Designing a nanobody against a Necator americanus ShKT domain-containing protein

Our target is the ShKT domain-containing protein from Necator americanus: MIARFCYILLVLTAFANYGTLASFMPECKDFFPSQACRNFDRSTRLCSEPTRRGEAFEICRKTCGLCW

Our starting binder is this nanobody, numbered sequentially along its chain: QVQLQESGGGLVQAGGSLRLSCAASGRTSSIYSVGWFRQAPGKEREFVATIFLDDDFTYYTDSVKGRFTISRDNAKNTVYLQMNSLKPDDTAVYYCAADVGGSLRAYRPSAYDYWGQGTQVTVSS

The structures and binding effects we discuss all come from computation, and none has been measured.

We begin in the binder's CDR3 with R105Y. The arginine lies against target E55 and E58, forms a salt bridge with E58 and hydrogen-bonds to the backbone of G54. What R105Y produces is much weaker predicted binding. The model cannot place the variant reliably, so the lost charge and the bulky ring are both suspects.

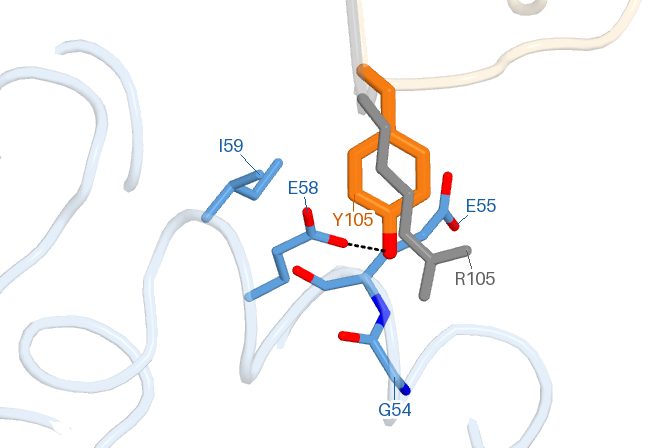
R105Y near target G54, E55, E58 and I59, with the old side chain gray, the new one orange and target residues blue. Here and below, any dashes link polar atoms that lie close in one sampled model; the discussion ignores those that don't recur across predictions.

Next door is L104F. The leucine nestles among target F40, L46 and I59, while its backbone hydrogen-bonds to E55. The L104F form is predicted to grip the target far less tightly. Its position is uncertain, but a ring may be too large for this hydrophobic hollow.

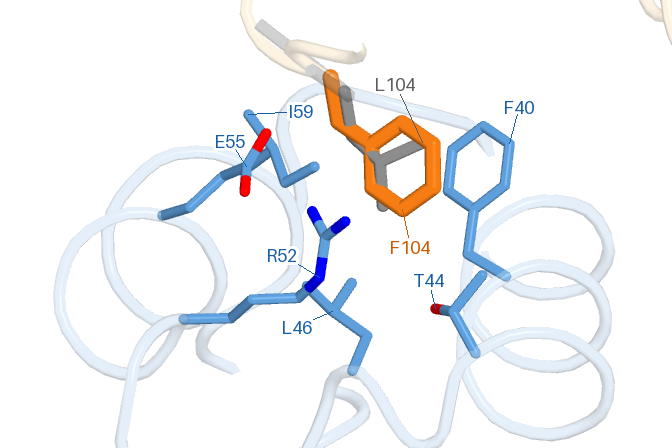
L104F among target F40, L46, E55 and I59.

Now take Y107I. This CDR3 tyrosine rests on target F31, E58 and I59 and hydrogen-bonds to E58. The swap severely compromises predicted affinity, and no convincing complex emerges. Isoleucine is hydrophobic, but has neither the ring's reach nor its hydroxyl.

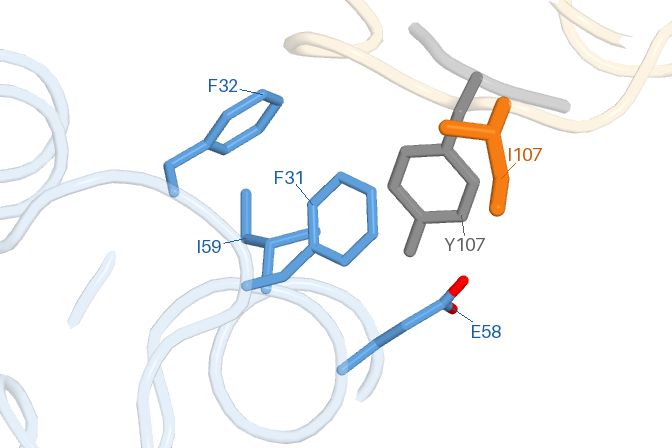
Y107I laid onto the earlier pose, beside target F31, F32, E58 and I59.

We move to CDR2 for Y59K, replacing a tyrosine that leans on target F31 and F32. The computed result is much weaker binding, with no dependable placement. A flexible, charged lysine is probably a poor partner for these aromatic rings.

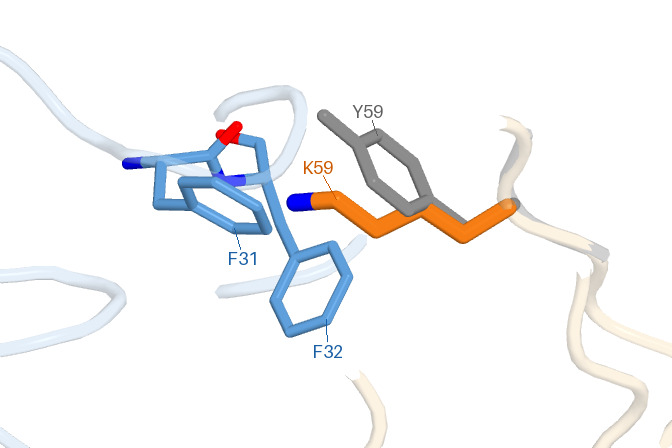
Y59K laid onto the earlier pose, beside target F31 and F32.

L104I returns us to the leucine between target F40, L46 and I59. This form grips far less tightly in the model, which cannot settle on an arrangement. The isomers differ in where they branch, so shape seems to matter as well as size.

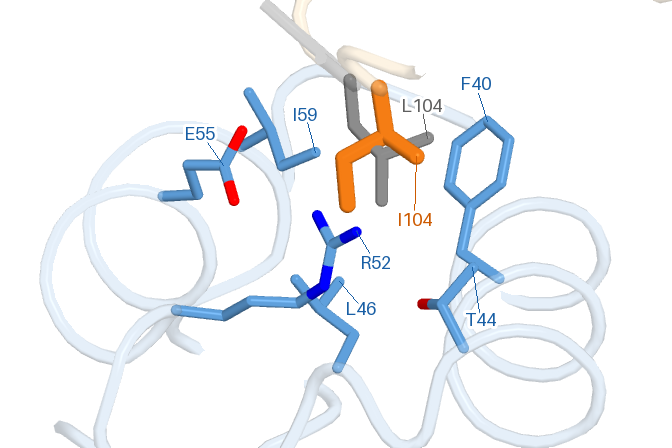
L104I among target F40, L46, E55 and I59.

With Y107L, we again replace the tyrosine touching target F31, E58 and I59. The swap sharply compromises predicted affinity and leaves the complex uncertain. Leucine presumably lacks the same things isoleucine does.

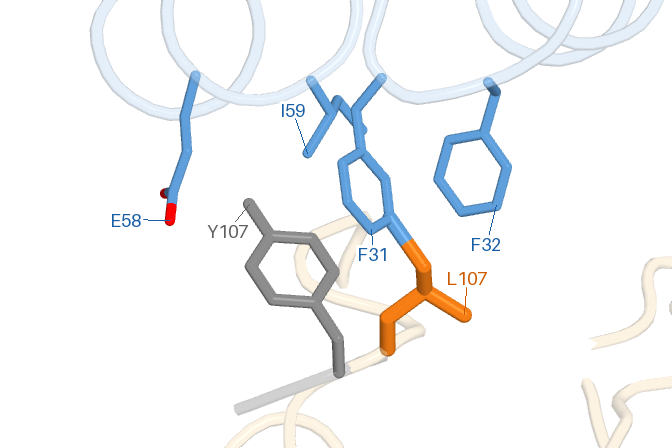
Y107L beside target F31, F32, E58 and I59.

This step pairs L104Q with Y107V, changing both the leucine against target F40, L46 and I59 and the tyrosine against F31, E58 and I59. Together they produce much weaker modelled binding, without a trustworthy structure. A polar amide in a greasy site could hurt, as could a short valine, and we cannot divide the blame.

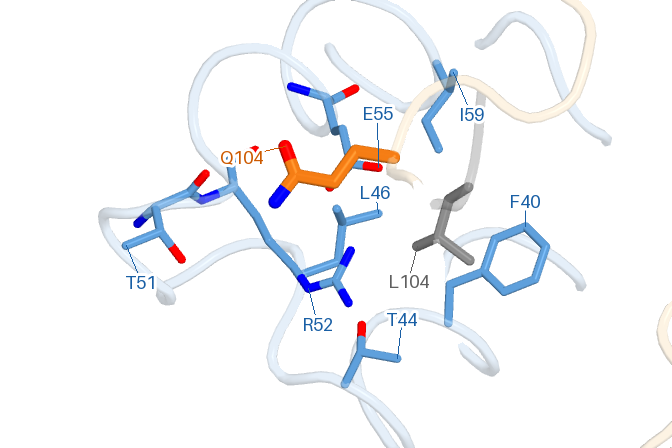
L104Q laid onto the earlier pose, near target F40, L46, E55 and I59.

Back in CDR2, F57L replaces a ring that lies across target F32, A36 and F40. This form is expected to hold the target far less tightly. We have no reliable placement, though leucine may cover too little of that surface. Our baseline, the best design so far, is still the starting nanobody.

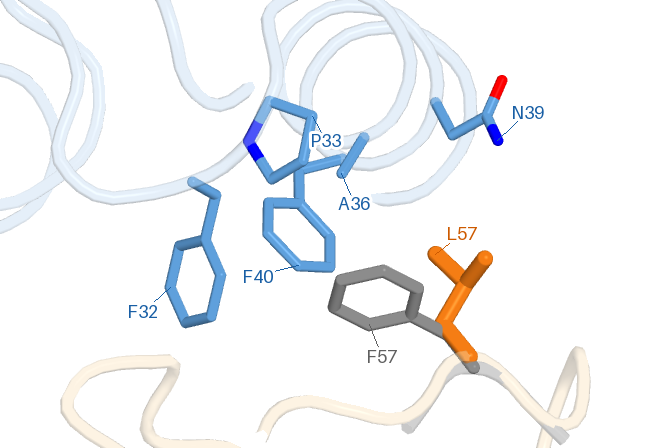
F57L near target F32, P33, A36 and F40.

Next come Y32F in CDR1 and P109R in CDR3, together. The binder's Y32 only grazes target T44, and P109 makes no lasting contact. The pair boosts predicted affinity, and both swaps enter the baseline. Neither new residue steadily touches the target, although binder F57 now also reaches target P33. The loops may sit a little differently, but the contacts do not establish a cause or single out either swap.

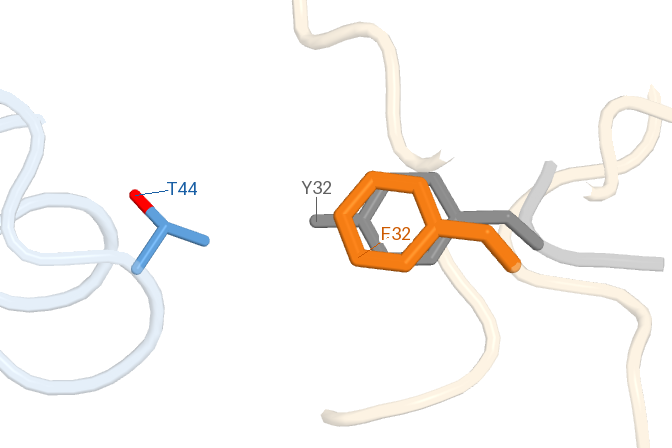
Y32F, shown with target T44.

On this baseline we try L104W, again at the leucine among target F40, L46 and I59. What it produces is much weaker predicted binding and an unresolved complex. Tryptophan's size makes crowding a plausible cause.

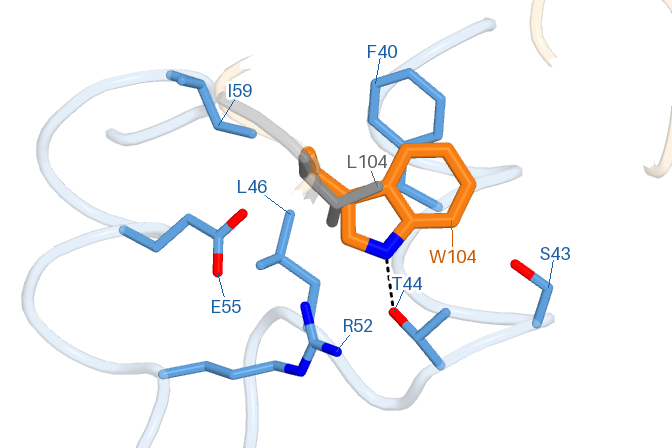
L104W among target F40, L46, E55 and I59.

We revisit F57L, now that the binder's ring touches target F32, P33, A36 and F40. This form grips far less tightly in the prediction. Leucine keeps F32, A36 and F40 but misses P33, and binder Y107 loses a contact it has in this baseline with target F32. The broad ring may help seat the neighboring loop too.

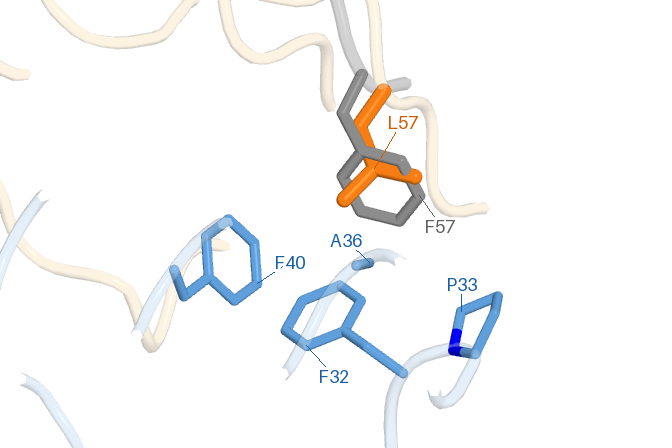
F57L against target F32, P33, A36 and F40.

R105F replaces the arginine that touches target E55, pairs with E58 and bonds to the G54 backbone. The swap compromises predicted affinity. Phenylalanine lies against E55, E58 and I59, but the salt bridge and hydrogen bond are gone, and binder Y107 loses target F32. Perhaps the rigid ring disturbs the packing nearby.

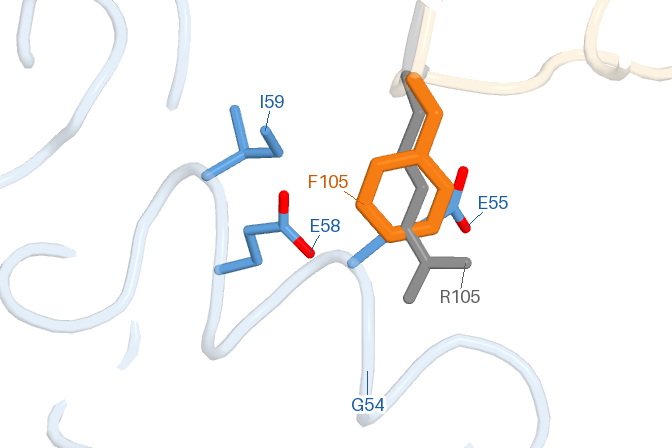
R105F near target G54, E55, E58 and I59.

Consider Y107K. In this baseline, the tyrosine touches target F31, F32 and I59 and hydrogen-bonds to E58. The modelled outcome is much weaker binding, with no credible arrangement. Lysine could in principle pair with E58, but probably cannot replace a ring against the hydrophobic residues.

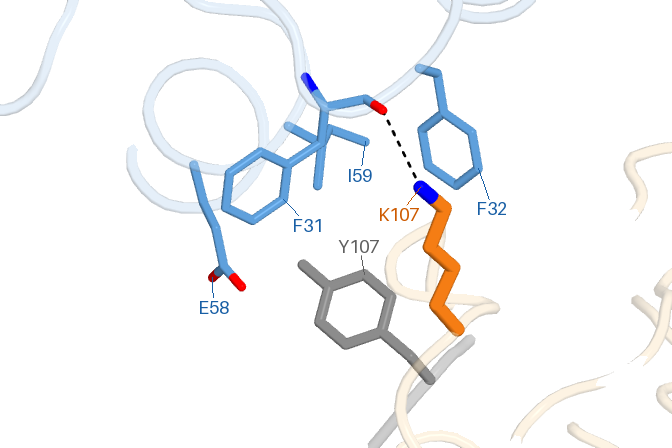
Y107K beside target F31, F32, E58 and I59.

Now we combine R105F and Y107I, replacing the arginine along target G54, E55 and E58 and the tyrosine against F31, F32, E58 and I59. This form is predicted to grip far less tightly, and its placement is unclear. Each swap has already fared poorly alone, and neither appears to rescue the other.

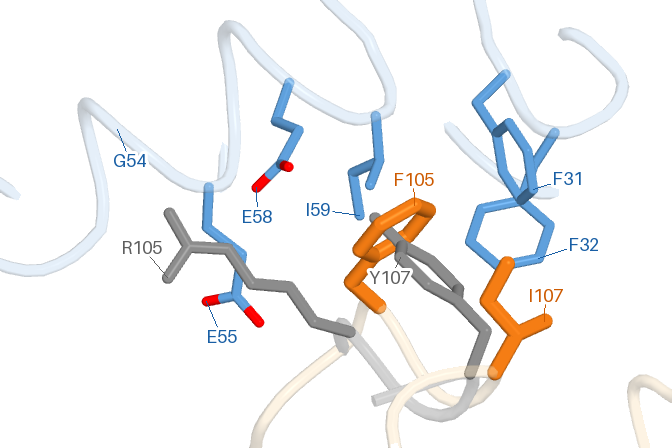
R105F and Y107I near target F31, F32, G54, E55, E58 and I59.

F57Y and Y59R also come together. Binder F57 covers target F32, P33, A36 and F40, while Y59 meets F31 and F32. The pair badly compromises computed affinity and yields no reliable complex. Both add polarity against a hydrophobic surface, but we cannot judge either separately.

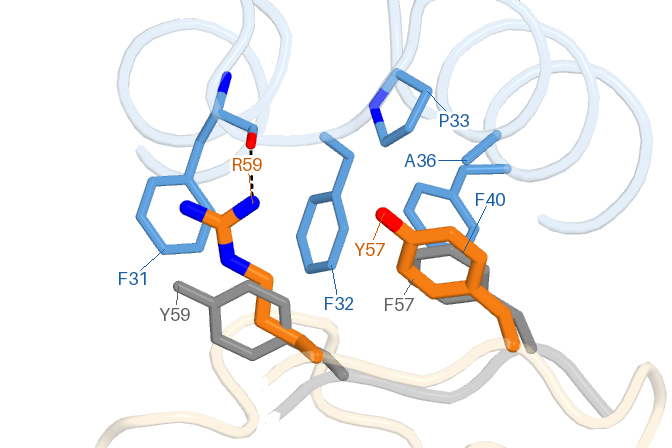
F57Y and Y59R near target F31, F32, P33, A36 and F40.

D99N changes a CDR3 aspartate with no steady hold on the target. What it produces is tighter predicted binding, so it joins the baseline. The asparagine makes no steady contact either, leaving the gain unexplained. Removing a negative charge might suit the loop, or its approach to target E55 and E58.

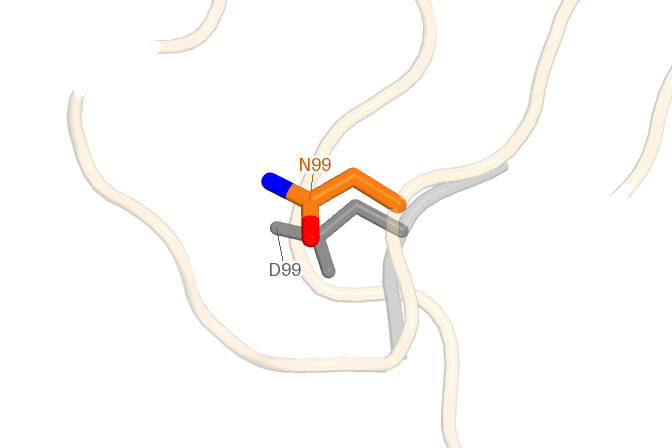
D99N, with no target residue close enough to be drawn.

R105G removes the side chain that lies along target E55, pairs with E58 and bonds to G54. This form grips less tightly in the model. Glycine merely brushes E55, so lost packing and a looser loop are both possible reasons.

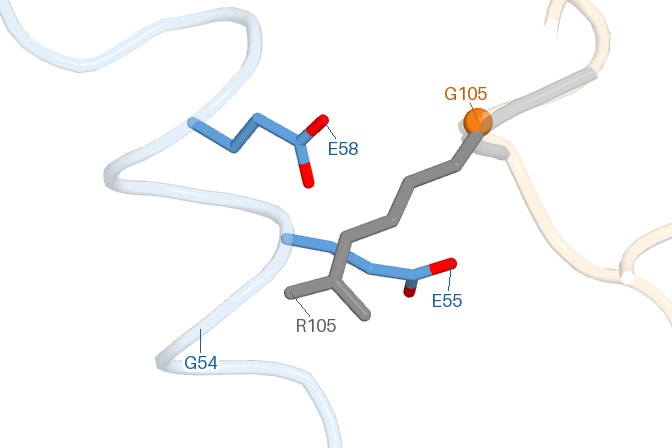
R105G near target G54, E55 and E58.

R105L replaces that same arginine, with its contacts to target G54, E55 and E58. The swap boosts predicted affinity and enters the baseline. Leucine still lies against E55 and E58, without the salt bridge or hydrogen bond. So the charge appears dispensable here. Glycine may offer too little packing and rings the wrong shape, though the rings were tried on earlier baselines.

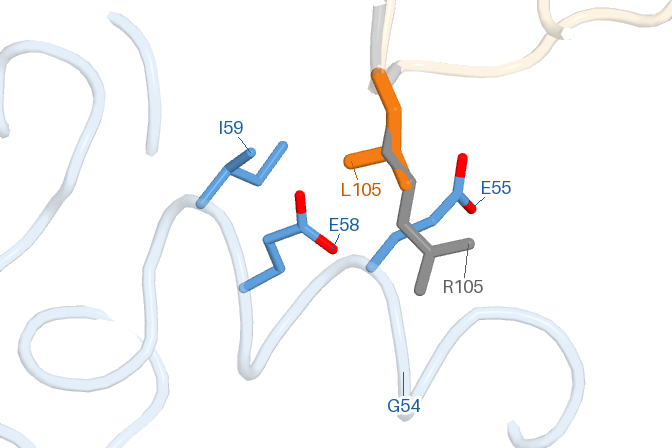
R105L near target G54, E55, E58 and I59.

Our best design therefore carries Y32F, D99N, R105L and P109R. It has a confidently modelled interface and is predicted to bind far better than the start: QVQLQESGGGLVQAGGSLRLSCAASGRTSSIFSVGWFRQAPGKEREFVATIFLDDDFTYYTDSVKGRFTISRDNAKNTVYLQMNSLKPDDTAVYYCAANVGGSLLAYRRSAYDYWGQGTQVTVSS

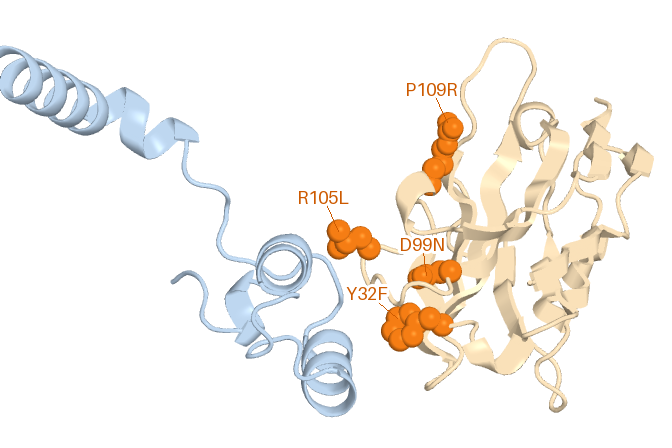
The whole final complex, with the target pale blue, the binder pale orange and side chains that differ from the start as orange spheres.

So what does this target want? The predictions favor aromatic cover for its hydrophobic surface: binder F57 over target F32, P33, A36 and F40, and binder Y59 against F31 and F32. Binder F52 also meets F40, though it was never varied. Leucine at binder position 57 and lysine at 59 are disfavored.

In CDR3, they favor leucine at 104, fitted among target F40, L46 and I59; larger rings and even isoleucine fare poorly. At 107 they favor tyrosine, which combines packing against target F31, F32 and I59 with a hydrogen bond to E58, over aliphatic side chains or lysine. At 105 they prefer leucine along target E55 and E58 to arginine, and discourage glycine and aromatic rings.

The modelled interface also retains backbone hydrogen bonds from binder G102 to target R52 and from L104 to E55, along with the salt bridge from the untested binder R108 to target E58. Overall, the predictions favor preserving the close-fitting hydrophobic core and seeking gains around it, including at positions that make no steady contact with the target.